A two-helix minibinder for a sugar transporter subunit

A surface that mixes oily and charged groups poses a chemical problem: a binder must cover the nonpolar side chains without taking water from polar ones that then find no partner. The site on PTS sugar transporter subunit IIA from Lactobacillales was such a surface, with leucine, isoleucine, methionine and phenylalanine lying among acidic and basic residues. All structures and effects described here were predicted by computation, and none was tested experimentally.

Target sequence: MDIRDLLLKNVMIMDLKGTTKEAVIDEMVAKYHAEGIVTDADEYRNDILKRESESTTGIGEGIAMPHAKDSAVTRATVLFAKSTKGVDFNALDGQPVHLFFMIAAPEGANNEHLAALAALSSTFDQ

Starting binder, 89 residues: MTEKEKKREELERRRRELKRRVARRLSPFKEVFVRYQELLVREEEEEEEMGEEEEEEKEELERELDVALRVLLQNAAELQDIDDLLRRQ

Here is the predicted structure of the unmutated complex.
């Protein structure tokens, strides 16, 4: 399996319009919902915001990785989004975030499932 | 400081260190993601066929994206493990 299949062309946002954390999360969840990756946008939105409130996913270098496991997620997917203006995500280095990777996983999936997908791809690269 | 508090502080330190590491490892790929996205949009919006040079660039970007996505997914799984441990504390 090609790991690039996780980054679907239809799950990309060229320029986020929101200027707040909640607004950009709403935009990304709405995209997942429109593409059928997330079947209940409100439920998934709430899970993402709850996870974010526990610890920022703004990891520095203008990057954030919002994520949550949720029963509304139909399959593991990575959404890529860009914000030209930048958004305050309370990132570790104090910088605004411009690049977002929202990682969606079904509730039954575990962290080993994501790591196994990455490991399988590296096996075929040798 | 209690043993529970020391364990929590250790996990929080590990989480911060991992986040910094992921940011450093992904930072060189930021322009790859942006450029790939731009090529995909141009392909859909412009009816012109992609030339051989553009097709070769797209394939090269896809190889770099493969590396970047592995970094992203492997470290996301590790971060989720740490978050799960902290939640149980």
């Amino acid at each position: 399996m090609d790991i690039r299949d996780l980054l679907l062309k239809n799950v990309m946002i060229m320029d986020l319009k929101g200027t707040t954390k909640e607004a950009v999360i709403d935009e990304m969840v709405a995209k997942y919902h429109a593409e059928g990756i997330v079947t209940d946008a409100d439920e998934y939105r709430n899970d993402i915001l709850k996870r974010e409130s526990e610890s920022t996913t703004g990891i520095g270098e203008g990057i954030a990785m919002p994520h949550a496991k949720d029963s509304a997620v139909t399959r593991a997917t990575v959404l890529f989004a860009k914000s030209t203006k930048g958004v305050d995500f309370n990132a570790l280095d104090g910088q605004p975030v411009h690049l977002f990777f929202m990682i969606a996983a079904p509730e039954g999936a575990n962290n080993e499932h994501l790591a196994a997908l990455a490991a399988l791809s590296s096996t075929f690269d040798q | 400081m209690t043993e529970k508090e020391k364990k929590r502080e250790e996990l929080e330190r590990r989480r911060r260190e991992l986040k910094r590491r992921v940011a450093r490892r992904l930072s060189p790929f930021k322009e790859v993601f942006v450029r790939y996205q731009e090529l995909l949009v141009r392909e859909e919006e412009e009816e012109e066929e992609m030339g051989e040079e553009e097709e070769e660039e797209k394939e090269e970007l896809e190889r770099e994206l493969d590396v970047a996505l592995r970094v992203l997914l492997q470290n996301a799984a590790e971060l989720q493990d740490i978050d799960d441990l902290l939640r149980r504390q």

The binder laid two helices against the target. Each design made replacements in the incumbent, the best binder so far, and was compared with it.

The first design changed glutamate 38 to leucine, at a position in the binder's first helix that had no steady contact with the target. The replacement was predicted to impair binding severely, and the starting binder remained the incumbent. No reliable bound arrangement emerged. The contacts did not explain this, although exchanging a charge for a greasy side chain may have disfavored a position exposed to water.

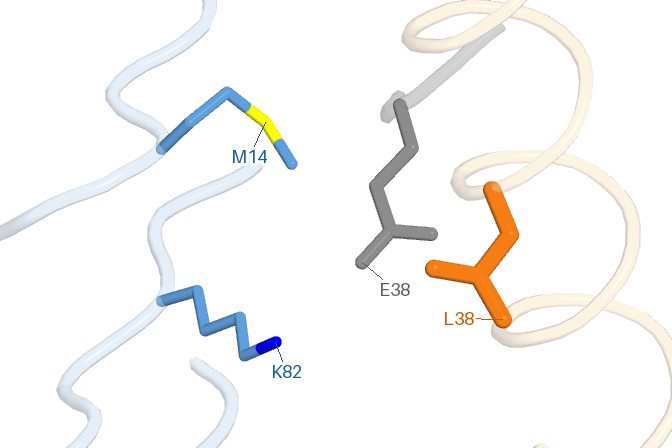
Glutamate 38 to leucine with target Met14 and Lys82, showing the old side chain in gray, the new one in orange and target residues in blue. Each close-up shows one of several predicted models, with close polar atoms joined by dashes; the text counts only contacts that most of the models share.

Arginine 16 to glutamine and valine 41 to isoleucine came next, both in the first helix. The arginine had grazed target Leu92, and the valine had rested on target Met14. Predicted binding was essentially unchanged, and neither replacement was kept. Both new residues met the same partners as before, so the extra carbon of isoleucine apparently found little more to cover.

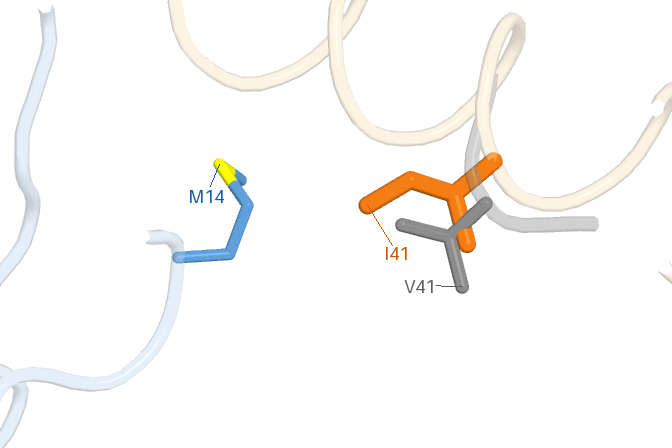
Valine 41 to isoleucine beside target Met14.

Another design combined glutamine 37 to lysine with aspartate 81 to leucine. The glutamine had lain on target Met12, Met14 and Phe80 and hydrogen-bonded to the backbone of Ile13, while the aspartate, in the second helix, had hydrogen-bonded to target Asn111. The pair was predicted to destabilize the complex greatly and was dropped. The binder had no dependable placement. A charge on a nonpolar patch and the loss of a polar partner were both plausible causes.

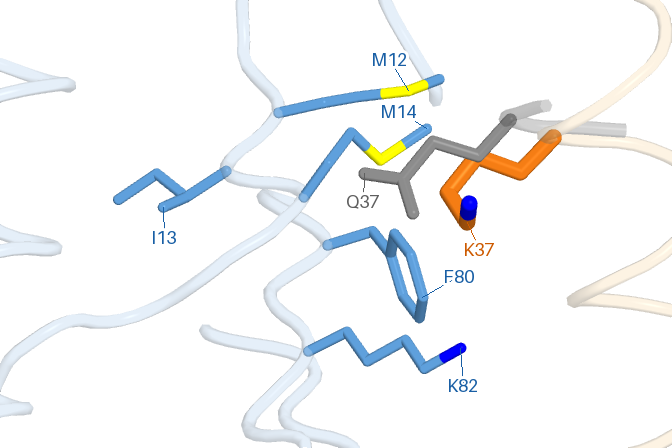
Glutamine 37 to lysine with target Met12, Ile13, Met14, Phe80 and Lys82.

Glutamate 62 to asparagine altered a second-helix residue that had formed a salt bridge and a backbone hydrogen bond with target Arg4. This replacement was predicted to improve binding, and the design became the incumbent. Asparagine still lay against Arg4, which now also touched binder Leu65 and formed a salt bridge with binder Asp66. The shorter, neutral side chain may have let the arginine settle among these neighbors while reducing negative charge near target Asp2.

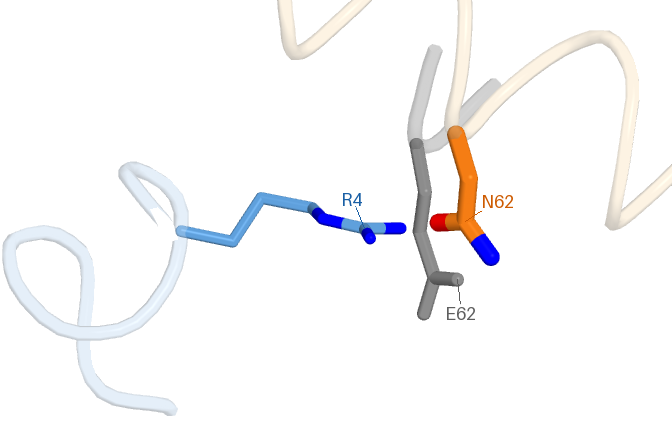
Glutamate 62 to asparagine beside target Arg4.

Glutamine 37 to phenylalanine was then paired with alanine 76 to isoleucine. The glutamine had contacted target Met14, Phe80 and the Ile13 backbone, and the alanine, in the second helix, had only brushed target Met65 and Ile103. A large destabilization of the complex was predicted, so the incumbent stood. Phenylalanine covered target Met12, Met14 and Phe80 without the hydrogen bond, and isoleucine pressed on Met65. Either larger side chain might have crowded the interface.

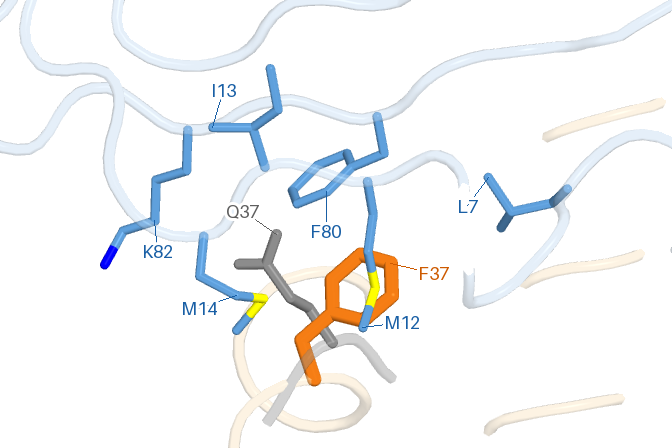
Glutamine 37 to phenylalanine with target Leu7, Met12, Ile13, Met14 and Phe80.

Lysine 30 to methionine and leucine 73 to phenylalanine involved one position in each helix. The lysine had lain across target Ile63 and Leu99 and hydrogen-bonded to the Glu61 backbone, while the leucine had touched target Ile3 and Leu6. Together they were predicted to impair binding badly, and both were discarded. Methionine additionally reached target Phe101, and phenylalanine reached target Val78 and Leu114. The wider nonpolar contact perhaps failed to repay the lost hydrogen bond, or the ring may have been too bulky.

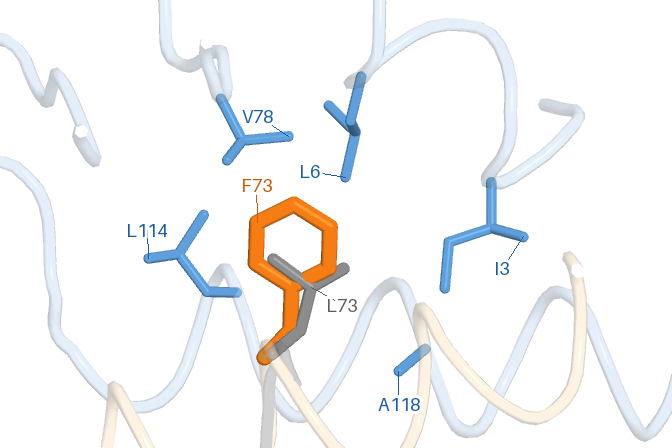
Leucine 73 to phenylalanine among target Ile3, Leu6, Val78, Leu114 and Ala118.

Glutamine 37 to phenylalanine returned, now with aspartate 66 to glutamate. The glutamine had the same partners as before, and the aspartate had touched target Ile3 and paired with Arg4, close to the like charge of Asp2. Predicted stability hardly moved, and the incumbent was retained. The ring spread over target Leu7, Met12, Met14 and Phe80, while glutamate lost the salt bridge and approached target Asp125. Phenylalanine could thus be tolerated, casting suspicion on isoleucine 76 in the earlier pairing, though compensation by glutamate remained possible.

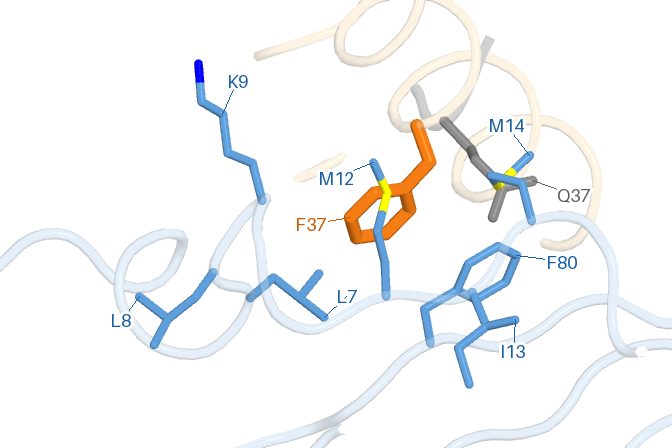
Glutamine 37 to phenylalanine with target Leu7, Lys9, Met12, Met14 and Phe80.

The next design took arginine 15 to glutamate in the first helix and leucine 79 to glutamate in the second. The arginine had skimmed target Glu54 and Ser55, and the leucine had rested on target Met65. These replacements were predicted to impair binding and were set aside. Glu15 hydrogen-bonded to Ser55, and Glu79 touched target His67 instead of Met65. Uncovering the methionine, or bringing negative charge toward Glu54, may have outweighed the new bond.

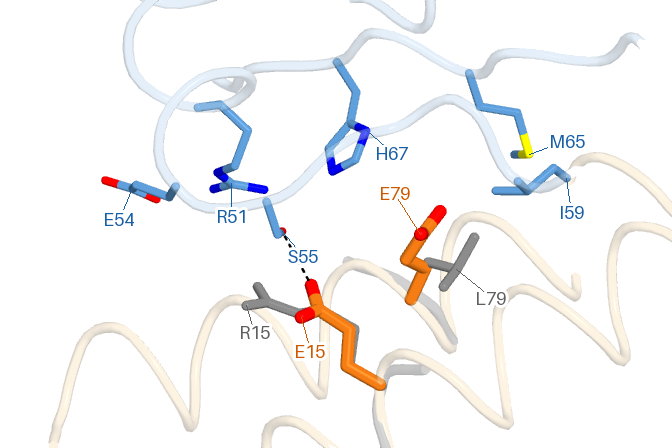
Arginine 15 to glutamate and leucine 79 to glutamate with target Glu54, Ser55, Met65 and His67.

Leucine 69 to tyrosine changed a second-helix residue nestled against target Ile3, Arg4 and Leu7. The complex was predicted to be destabilized, and leucine stayed. Tyrosine kept Leu7 but otherwise turned to target Leu8 and Val78, while binder Phe33, Leu65 and Asp66 each lost contact with part of the target. The long, rigid ring probably disturbed packing that suited a compact aliphatic residue.

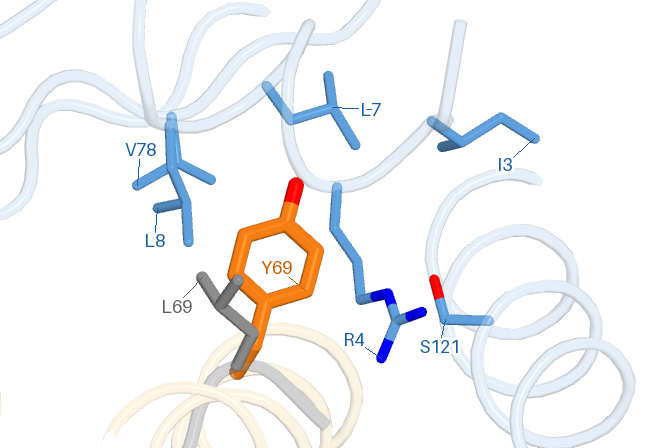
Leucine 69 to tyrosine with target Ile3, Arg4, Leu7, Leu8 and Val78.

Phenylalanine 33 to valine shortened a first-helix side chain that had spanned target Leu7, Phe80 and Phe101. Binding was predicted to be impaired, and the replacement was not adopted. Valine reached only target Leu99. Although other binder residues picked up nonpolar contacts, these apparently could not substitute for a ring seated against the target's aromatic side chains.

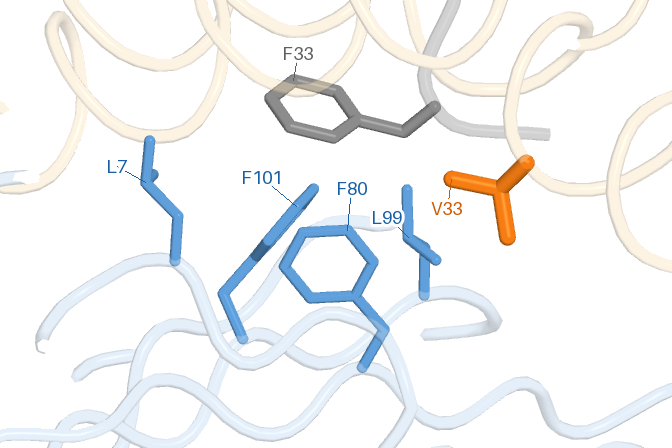
Phenylalanine 33 to valine with target Leu7, Phe80, Leu99 and Phe101.

Aspartate 66 to asparagine and arginine 70 to glutamine neutralized neighboring charges on the second helix. The aspartate had paired with target Arg4 near Asp2, and the arginine had lain against target Ile3 and Ser122. The combination was predicted to destabilize the complex, leaving the incumbent in place. Asparagine touched Arg4 without a salt bridge, and glutamine scarcely reached target Ala118 and Ser122. Neither now covered Ile3, and these losses probably exceeded any relief of repulsion from Asp2.

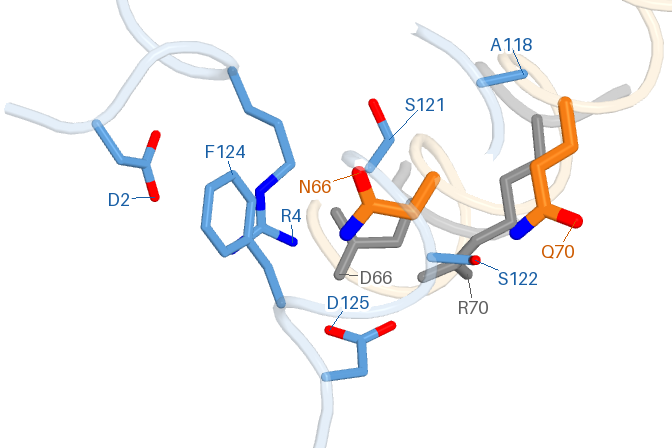
Aspartate 66 to asparagine and arginine 70 to glutamine with target Asp2, Arg4, Ala118 and Ser122.

Leucine 73 to isoleucine was combined with aspartate 83 to glutamate, also in the second helix. The leucine had contacted target Ile3 and Leu6, and the aspartate had hydrogen-bonded to target His67. The pair was predicted to stabilize the complex, and both were carried into a new incumbent. Isoleucine kept Leu6 but left Ile3, and glutamate preserved the bond to His67. The contacts offered no clear explanation, and the gain could not be assigned to either replacement.

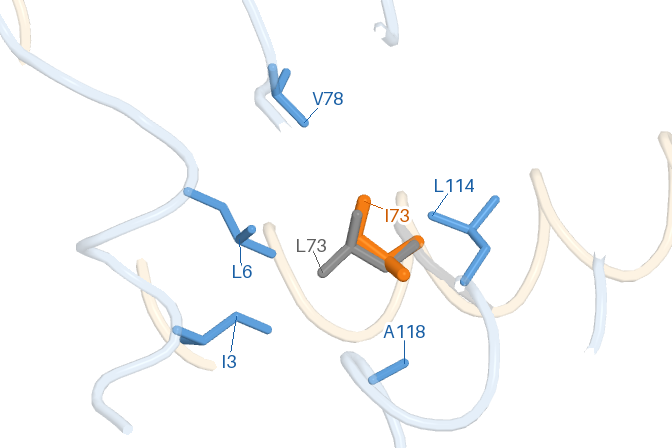
Leucine 73 to isoleucine among target Ile3, Leu6, Val78, Leu114 and Ala118.

Lysine 30 to methionine was tried again, this time with aspartate 81 to threonine. The lysine still touched target Ile63, Leu99 and the Glu61 backbone, whereas the aspartate had no persistent partner in this incumbent. A severe impairment of binding was predicted, and the design was rejected. It gave no trustworthy model of the complex. Both designs containing methionine 30 had fared poorly, suggesting that the lysine's amino group mattered, although neither isolated it.

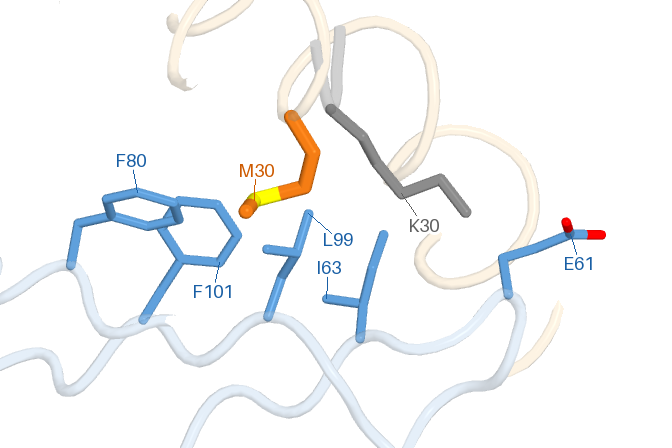
Lysine 30 to methionine, overlaid on the incumbent's pose, with target Glu61, Ile63, Leu99 and Phe101.

Arginine 70 to phenylalanine was made alone, where the arginine had rested on target Ile3. It was predicted to destabilize the complex drastically, so arginine was retained. The binder's position became uncertain. A stiff ring may have been unable to imitate a flexible chain that could cover Ile3 while keeping its charged end among polar groups or water.

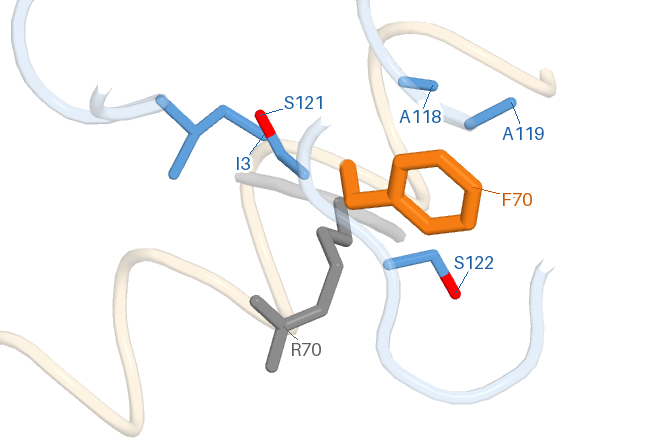
Arginine 70 to phenylalanine, overlaid on the incumbent's pose, with target Ile3, Ala118, Ser121 and Ser122.

Valine 22 to threonine accompanied glutamine 37 to alanine in the first helix. The valine had touched target Ile59, and the glutamine had covered target Met12, Met14 and Phe80 while bonding to the Ile13 backbone. This design was predicted to improve binding and became the incumbent. Both new residues kept those nonpolar contacts, though the hydrogen bond disappeared. Binder Val34 now reached target Lys82 and Leu99, and binder Leu72 reached target Ile103. Alanine may have let the helix sit closer, but threonine could also have contributed.

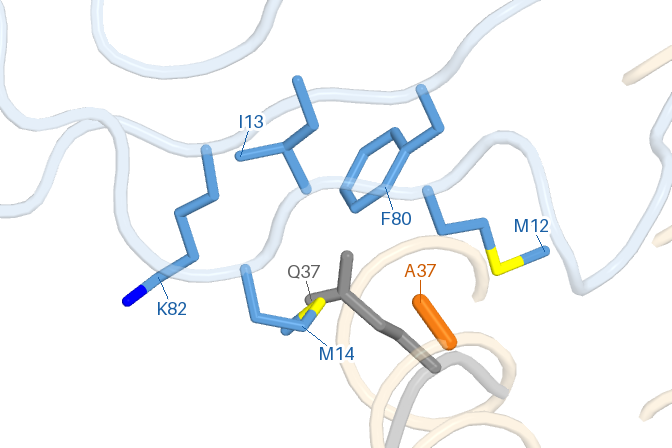
Glutamine 37 to alanine with target Met12, Ile13, Met14, Phe80 and Lys82.

Leucine 26 to glutamate was paired with arginine 70 to glutamine. The leucine, in the first helix, had lightly touched target Ile63. The arginine now lay on target Ile3 and Ala118 and hydrogen-bonded to Ser121 and the Ala118 backbone. Binding was predicted to be greatly impaired, and the incumbent stood. No convincing bound structure was obtained. Glutamine probably lacked the arginine's reach, and a carboxylate beside Ile63 may have added a penalty.

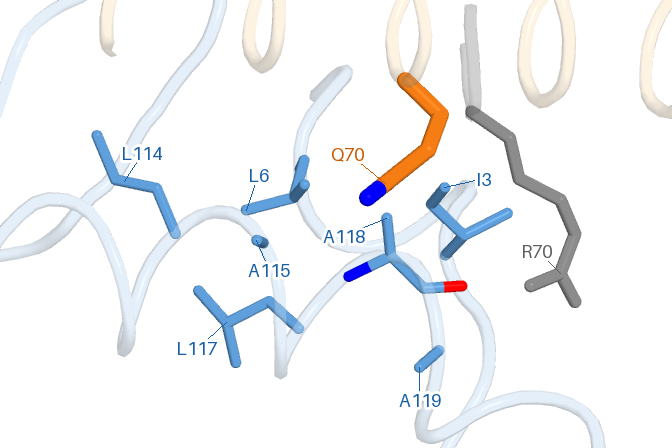
Arginine 70 to glutamine, overlaid on the incumbent's pose, with target Ile3, Leu114, Ala115 and Ala118.

The best design overall therefore carried Thr22, Ala37, Asn62, Ile73 and Glu83. It was predicted to bind far better than the starting binder, and its interface was modelled with confidence.

Final binder sequence: MTEKEKKREELERRRRELKRRTARRLSPFKEVFVRYAELLVREEEEEEEMGEEEEEEKEELNRELDVALRVLIQNAAELQDIEDLLRRQ

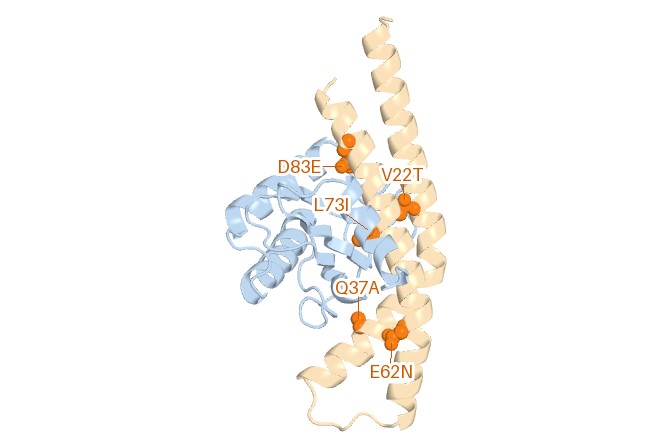
The whole final complex, with the target in pale blue, the binder in pale orange and side chains differing from the start as orange spheres.

The predictions favored a nonpolar center fitted by shape. This meant an aromatic ring at binder position 33 against target Leu7, Phe80 and Phe101, leucine at 69 against target Ile3 and Leu7, and isoleucine at 73 against target Leu6, Leu114 and Ala118. Binder Leu72 covered target Val78, Phe101 and Ile103, and a small residue at 37 sufficed for target Met12, Met14 and Phe80.

Around that center, the predictions favored long basic side chains at binder positions 30 and 70, able to cover nonpolar residues and hydrogen-bond to the target backbone. Binder Asn62 and Asp66 suited target Arg4, Glu83 met target His67, and the unvaried Lys19 and Ser27 bonded to target Ser55 and Glu61, respectively. The clearest things to avoid were valine at 33, aromatic rings at 69 or 70, and leucine at 38. With less certainty, because they were tried only in pairs, the predictions also disfavored new charges at 15, 26, 37 or 79, methionine at 30, added bulk at 73 or 76, and loss of the aspartate at 81.